# Designing a minibinder for a GP-PDE domain-containing protein

The target is a GP-PDE domain-containing protein from the Terrabacteria group.

Target sequence: MPQVIGHRGAAGTHPENTMVSFRRAFELGVDGIEFDVHRTADGHLVVIHDPAVDRTTDGSGLVMAMTLEQIRALDAGSWKDPRFAGERVPTLQELVRATPPGVRLYLELKAGSVHYPGIEQELVDLLKAEGVLDRTQVSSFDHRALVKLKEICPELPLGMLTSSNLVDPVGMAKAIGCEAIHPAWPWVTPEYVEAAHAAGLKVNCWTVNDPLAIALMQNAGVDGIMTDYPERLRNG

Starting binder: MEILDITITYLNEHLYLADVEAYDDDSGKTYNLQYAALISEDGKLYVTAVEPNPGYAPEKFVDETRKAVFEIMKEYLEENK

This is the structural model for those sequences.
Amino acid sequence: MPQVIGHRGAAGTHPENTMVSFRRAFELGVDGIEFDVHRTADGHLVVIHDPAVDRTTDGSGLVMAMTLEQIRALDAGSWKDPRFAGERVPTLQELVRATPPGVRLYLELKAGSVHYPGIEQELVDLLKAEGVLDRTQVSSFDHRALVKLKEICPELPLGMLTSSNLVDPVGMAKAIGCEAIHPAWPWVTPEYVEAAHAAGLKVNCWTVNDPLAIALMQNAGVDGIMTDYPERLRNG
Amino acid sequence: MEILDITITYLNEHLYLADVEAYDDDSGKTYNLQYAALISEDGKLYVTAVEPNPGYAPEKFVDETRKAVFEIMKEYLEENK
């Protein structure tokens, strides 16, 4: 049975990348949580998916152009449902400290090599200071950021994110030094998983919400499923 | 909202991809959205977004395009039986 990874928490029913969403995922007994990290103008690591705050808050603007104080003033819950009014964009530190010991951290680092100079080192430093390095895997679509992370902290487990049907995903992941490939689920077949496993790589696919898609990925033999609806994998 | 194009790609007997280009009159923005069309063992069709917020589109816009993909896929499957 694949690991159940709560995508941005329990984002199907709760506002993505908020503490209430993560707490719901913890209640549902997930094996891990997945979440997204950007950096504020004044250097704070915050948990939010989009580079702009517009879709998931009552504000507007780029995260990298706003201070933590400005980000923390925003309502990050009402867009999903008024009952979540008052939810805030978490800091990474806040989320890490609230995550129960048995729950793994699947952290997506956004565009680190392009838009956030120095974020790779800042991330490693935070994870070490919080004592969670051993239970964190970092992934990115910015594969150059993954190369830098591997240089900074060779012991940090890495996942190679991809949305493309790559010619050689195994070769690319091995070249970076990743332990896992994180593909968009429609590209994942039993043969894909077999090739990854033969090379010692795990496959954690995203974002698998429909019950038929869940069954396809389970049958393909994936190691982890990132889902907005963790409850759909806990029907046992 | 106006759907400008839907492109269907066959992956296997249980799975298609649908790439949608749509225009939102209210925002003046064009969105590119990707859906998976799943066919169950008993032949039922289900359509789900590959990413939950494709192109950062508003949720109701995603719902409308998903339904349009569902209808186009129904026709496509009948024509290609």
């Amino acid at each position: 049975m694949p690991q159940v990874i709560g995508h941005r928490g329990a984002a199907g029913t709760h506002p993505e990348n908020t503490m209430v969403s993560f707490r719901r995922a913890f209640e549902l007994g997930v094996d891990g949580i997945e979440f997204d990290v950007h950096r504020t103008a004044d250097g704070h690591l915050v948990v939010i998916h989009d580079p702009a705050v517009d879709r998931t808050t009552d504000g507007s603007g780029l995260v990298m152009a706003m201070t933590l104080e400005q980000i923390r003033a925003l309502d990050a819950g009402s867009w999903k449902d008024p009952r979540f009014a008052g939810e805030r964009v978490p800091t990474l530190q806040e989320l890490v400290r609230a995550t129960p010991p048995g729950v793994r951290l699947y952290l997506e680092l956004k565009a680190g090599s392009v838009h956030y100079p120095g974020i790779e080192q800042e991330l490693v430093d935070l994870l070490k200071a919080e004592g969670v390095l051993d239970r964190t895997q970092v992934s990115s679509f910015d594969h150059r950021a993954l190369v830098k992370l591997k240089e900074i902290c060779p012991e940090l487990p890495l996942g190679m994110l991809t949305s493309s049907n790559l010619v050689d995903p195994v070769g690319m992941a091995k070249a970076i030094g990743c332990e896992a490939i994180h593909p968009a689920w429609p590209w994942v077949t039993p043969e894909y998983v077999e090739a990854a496993h033969a090379a010692g790589l795990k496959v954690n696919c995203w974002t698998v919400n429909d019950p038929l898609a869940i069954a396809l990925m389970q049958n393909a033999g994936v190691d982890g499923i990132m889902t907005d609806y963790p409850e759909r994998l806990r029907n046992g | 909202m106006e759907i400008l194009d839907i492109t269907i790609t066959y992956l296997n007997e249980h799975l298609y991809l649908a790439d949608v280009e749509a225009y939102d009159d209210d925002s003046g923005k064009t969105y590119n959205l990707q859906y998976a069309a799943l066919i169950s063992e008993d032949g039922k069709l289900y359509v789900t977004a590959v990413e939950p917020n494709p192109g950062y589109a508003p949720e109701k816009f995603v719902d409308e395009t998903r339904k349009a993909v569902f209808e186009i896929m129904k026709e496509y499957l009948e024509e290609n039986k």

All structures and binding outcomes here are computed, and none has been measured.

## Step 1

Q: The binder's Leu38, on strand 3, rests against the target's Trp185, Asp210 and Leu212. What does Leu38Ile do?

A: The variant ranks far below the baseline, the best design so far, and has no reliable pose. Isoleucine is equally hydrophobic but branches closer to the backbone, a shape that may fit poorly in this arrangement.

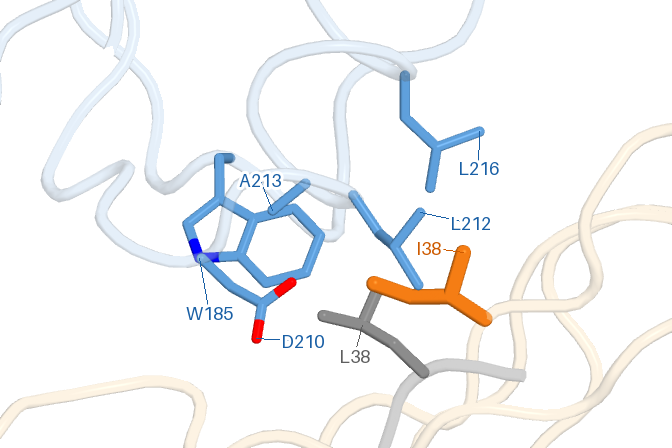
Leu38Ile near the target's Trp185, Asp210 and Leu212, with the old side chain gray, the new one orange and target residues blue. Here and below, any dashes link polar atoms that lie close in one sampled model; the text follows the consensus of the predictions, so the two can differ.

## Step 2

Q: The binder's Leu11 touches the target's Trp187, Leu15 touches Trp185 and Pro186, and Asn53 hydrogen-bonds to Arg8 and Arg55. How does Leu11Ile/Leu15His/Asn53Tyr fare?

A: It is predicted to bind much more weakly, with no trustworthy placement. Hydrophobic packing or hydrogen bonding could suffer, but no single change can be blamed.

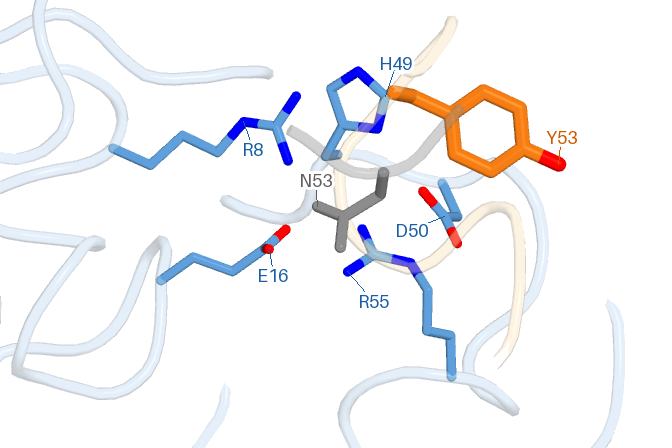
Asn53Tyr overlaid on the baseline pose, near the target's Arg8, Asp50 and Arg55.

## Step 3

Q: In the binder, Ala36 contacts the target's Trp185, Tyr46 contacts Leu212, and Tyr56 contacts His49 and Asp50. What follows from Ala36Glu/Tyr46Phe/Tyr56Lys?

A: The design ranks much lower, and its pose is uncertain. Crowding the tryptophan with a charge or losing Tyr56's ring might be responsible; this step cannot separate the three changes.

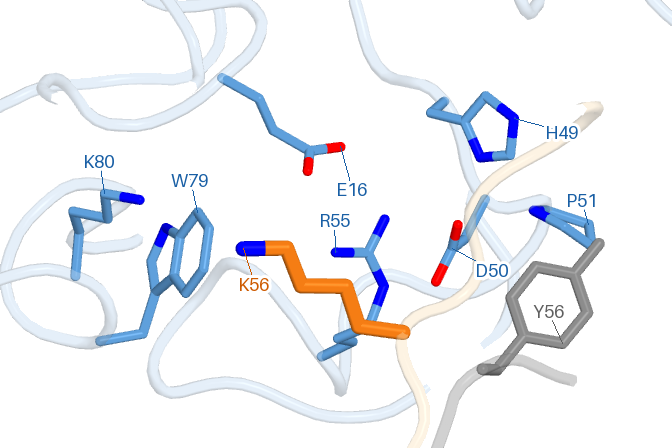
Tyr56Lys overlaid on the baseline pose, near the target's His49, Asp50 and Arg55.

## Step 4

Q: The binder's Ala49, on strand 4, has no consistent target contact. What is the effect of Ala49Ser?

A: The ranking is about level, so the baseline stays. Serine only grazes the target's Trp185, and its hydroxyl apparently adds little.

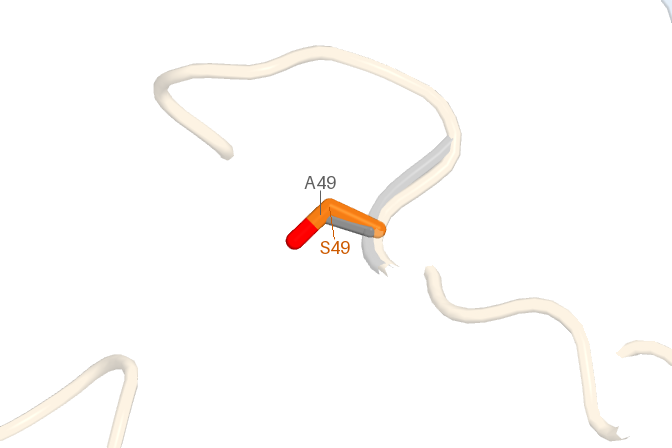
Ala49Ser, with no target residue near enough to draw.

## Step 5

Q: The binder's loop residue Tyr56 lies against the target's His49 and Asp50. What happens with Tyr56Lys alone?

A: Predicted binding is far weaker, and no dependable pose emerges. Lysine could in principle pair with the aspartate, but the broad aromatic ring seems to matter more. This change could by itself account for step 3.

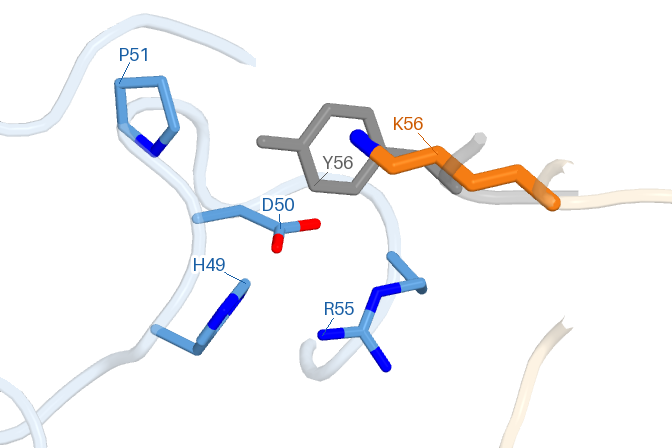
Tyr56Lys beside the target's His49, Asp50, Pro51 and Arg55.

## Step 6

Q: The binder's Leu38 meets the target's Trp185, Asp210 and Leu212, Val50 meets Pro186, and Pro52 meets His7, Thr207 and Asp228. Where does Leu38Ile/Val50Ile/Pro52Lys rank?

A: It ranks far lower, without a credible pose. Leu38Ile did the same alone, so little can be concluded about the other two changes.

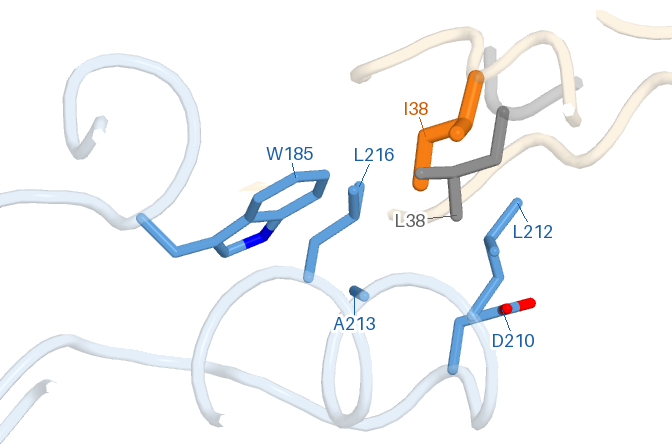
Leu38Ile among the target's Trp185, Asp210, Leu212, Ala213 and Leu216.

## Step 7

Q: The binder's Thr48, on strand 4, sits against the target's Asp210. What comes of Thr48Tyr?

A: This variant is expected to bind much more weakly and cannot be placed reliably. Tyrosine keeps a hydroxyl, but its ring is probably too bulky for this spot.

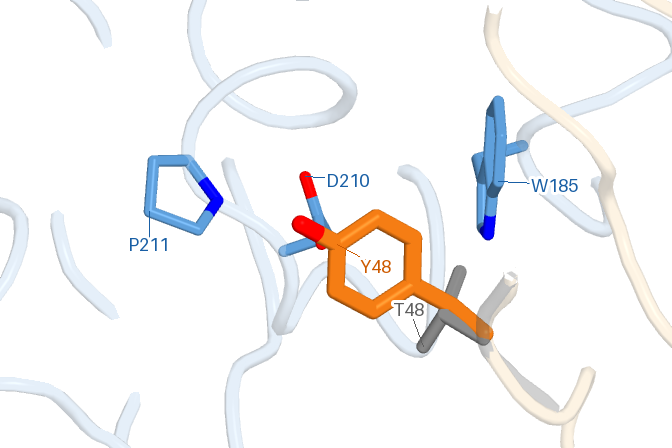
Thr48Tyr overlaid on the baseline pose, near the target's Trp185, Asp210 and Pro211.

## Step 8

Q: The binder's Pro52, on strand 4, nestles against the target's His7, Thr207 and Asp228. How does Pro52Lys do by itself?

A: It ranks far higher and becomes the baseline. Lys52 forms a salt bridge with Asp228 and touches the target's His7 and Ala11, though it also lies near the like-charged Lys80. Elsewhere, the binder's Glu51 gains contact with Trp206, and its Glu59 pairs with Lys80. The new charge pairs plausibly outweigh the repulsion.

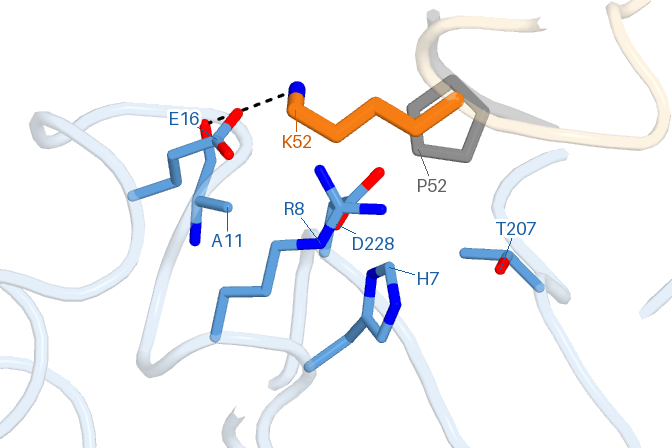
Pro52Lys near the target's His7, Ala11, Thr207 and Asp228.

## Step 9

Q: The binder's loop residue Asn53 now leans on the target's Arg55. What does Asn53Asp bring?

A: The design ranks much lower. Asp53 forms salt bridges with the target's Arg8 and Arg55, but also approaches its acidic Glu16 and Asp50, while the binder's Lys52 loses contact with His7. This patch carries both charges, so a neutral amide probably suits it better than an acid.

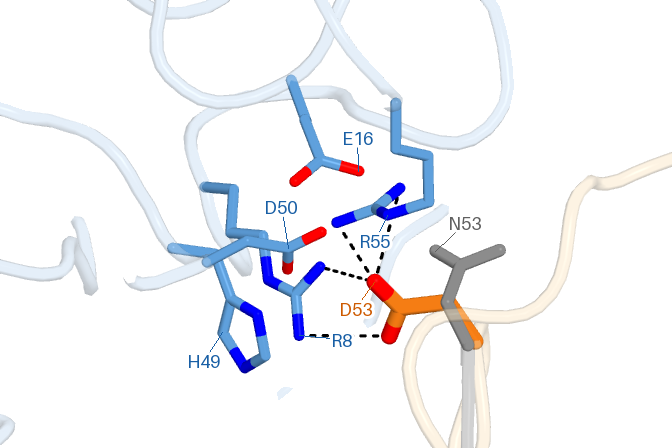
Asn53Asp among the target's Arg8, Glu16, Asp50 and Arg55.

## Step 10

Q: The binder's Val47, on strand 4, makes no lasting contact with the target. What is the result of Val47Ser?

A: The variant is predicted to bind far more tightly and is carried forward. Ser47 just brushes the target's Asp210, the binder's Leu38 gains Ala213, and Lys52 loses Ala11. These small differences do not explain so large a gain, though a smaller, polar side chain may let the strand settle near the aspartate.

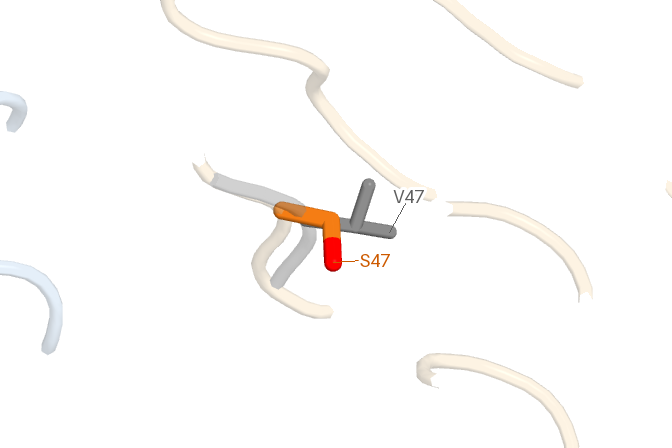
Val47Ser, with no target residue within drawing range.

## Step 11

Q: The binder's Glu51, also on strand 4, lies against the target's Trp206. What about Glu51Asp?

A: It ranks lower, and Glu51 stays. Aspartate still touches Trp206, but the backbone hydrogen bond between the binder's Val50 and the target's Thr207 disappears. The binder's Lys52 gains a hydrogen bond to Ala11's backbone while losing His7 and Arg8. Shortening the side chain likely pulls this stretch out of position.

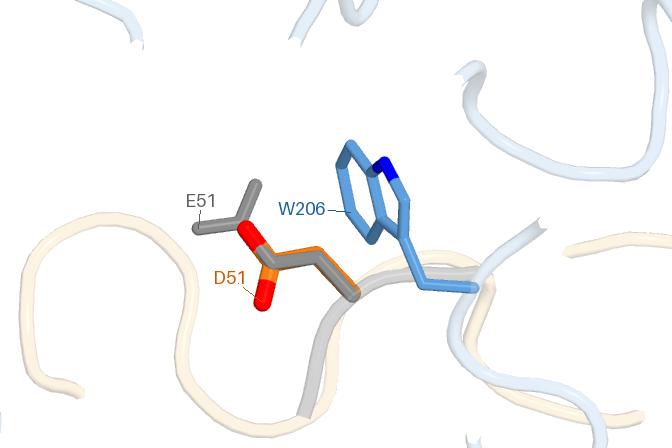
Glu51Asp beside the target's Trp206.

## Step 12

Q: The binder's Glu41 sits in a loop with no regular target contact. How does Glu41Leu compare with the baseline?

A: Predicted binding is much weaker, and the pose is unresolved. The contacts offer no explanation, though a hydrophobic side chain with nothing to rest against may be unfavorable.

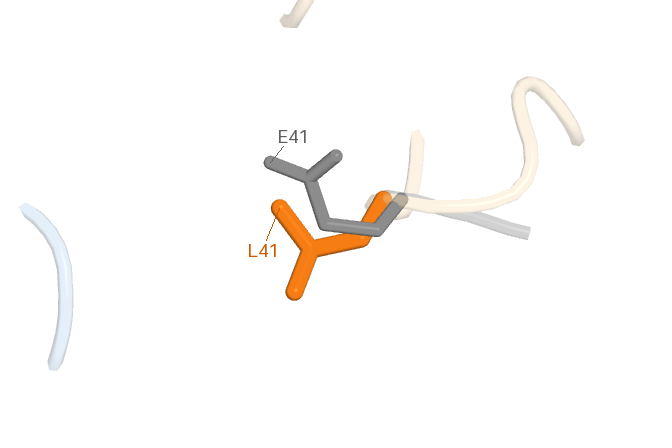
Glu41Leu overlaid on the baseline pose, with no target residue close enough to show.

## Step 13

Q: The binder's Leu11, on strand 1, presses against the target's Trp187. What does Leu11Met do?

A: It ranks far lower, with no convincing pose. Methionine is hydrophobic too, so leucine's compact, branched shape may be what suits the tryptophan.

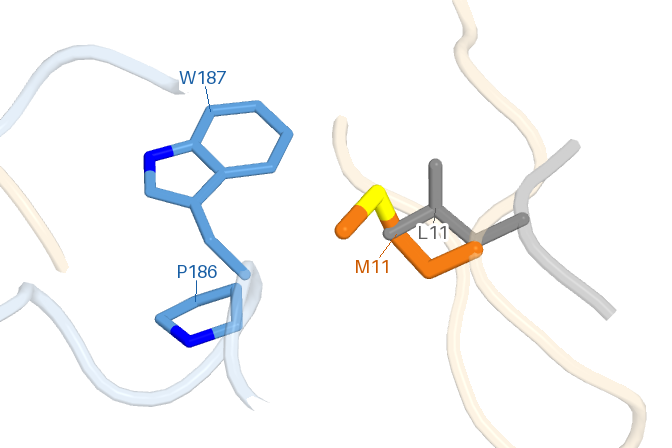
Leu11Met near the target's Pro186 and Trp187.

## Step 14

Q: At the same contact with the target's Trp187, how does the binder change Leu11His fare?

A: Binding is again predicted to be far weaker, and the placement is unreliable. Histidine is flat and more polar. Together with step 13, this suggests a specific preference for leucine.

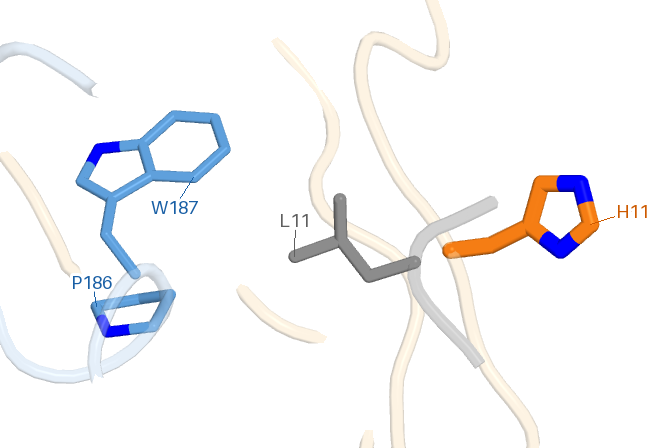
Leu11His overlaid on the baseline pose, near the target's Pro186 and Trp187.

## Step 15

Q: The binder's Leu38 touches the target's Trp185, Asp210, Leu212 and Ala213, while its loop residues Glu41 and Leu45 have no steady contacts. What happens with Leu38Ile/Glu41Leu/Leu45Glu?

A: The combination ranks higher and becomes the baseline. The pose shifts: Ile38 adds the target's Leu216, Leu41 meets Leu216 and Asn219, and Glu45 rests on Leu212. The binder's His14 also reaches Leu216, Ser47 hydrogen-bonds to Asp210, and Ala49 touches that aspartate. Meanwhile, its Leu17 leaves Pro186 and Trp187, and Tyr46 leaves Leu212.

Leu38Ile and Glu41Leu each ranked far lower alone, the former on the starting design. The shift probably gives both a hydrophobic surface to use along the target's helix. Leu45Glu is never tested separately, so the credit belongs to the set.

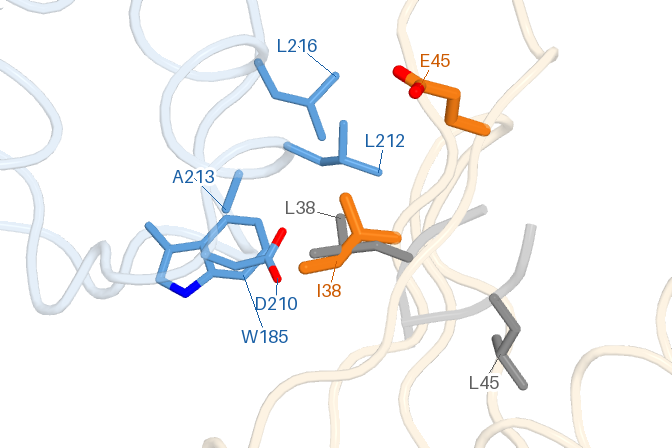
Leu38Ile and Leu45Glu near the target's Trp185, Asp210, Leu212, Ala213 and Leu216.

## The final design

The best design carries Leu38Ile/Glu41Leu/Leu45Glu/Val47Ser/Pro52Lys. It ranks far above the start, and its interface is predicted with confidence.

Final binder: MEILDITITYLNEHLYLADVEAYDDDSGKTYNLQYAAIISLDGKEYSTAVEKNPGYAPEKFVDETRKAVFEIMKEYLEENK

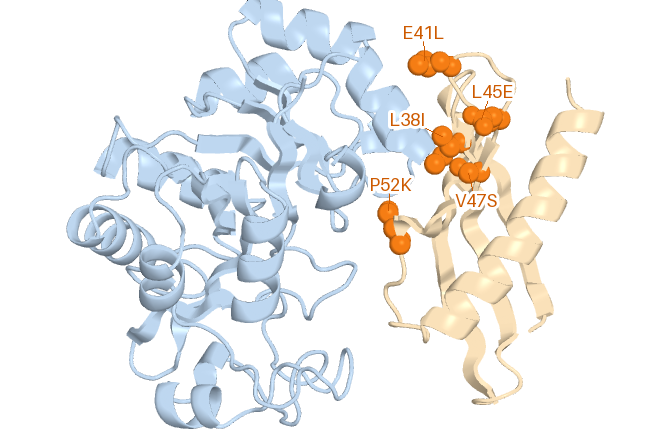
The final complex, with the target pale blue, the binder pale orange and side chains that differ from the start as orange spheres.

## What this target wants

The predictions favor nonpolar cover on two helical patches. The target's Trp185, Pro186 and Trp187 are covered by the binder's Leu11, Leu15 and small Ala36, with Glu51 hydrogen-bonding to Trp185. The target's Leu212, Ala213 and Leu216 take Ile38, flanked by Leu41, His14, Ser40 and Glu45. The target's Asp210 suits small neighbors, with Ser47 supplying a hydrogen bond.

In the binder, the predictions also favor an aromatic residue at 56, which ends up against the target's Arg55, and a neutral one at 53. Lysine at 52 brings a large predicted gain, although its salt bridge is not among the final contacts.

They disfavor methionine or histidine at 11, a bulky ring at 48, aspartate at 51 or 53, and lysine at 56. Ile38 and Leu41 are favored only in combination with Glu45 in the shifted pose, so neither should be adopted alone.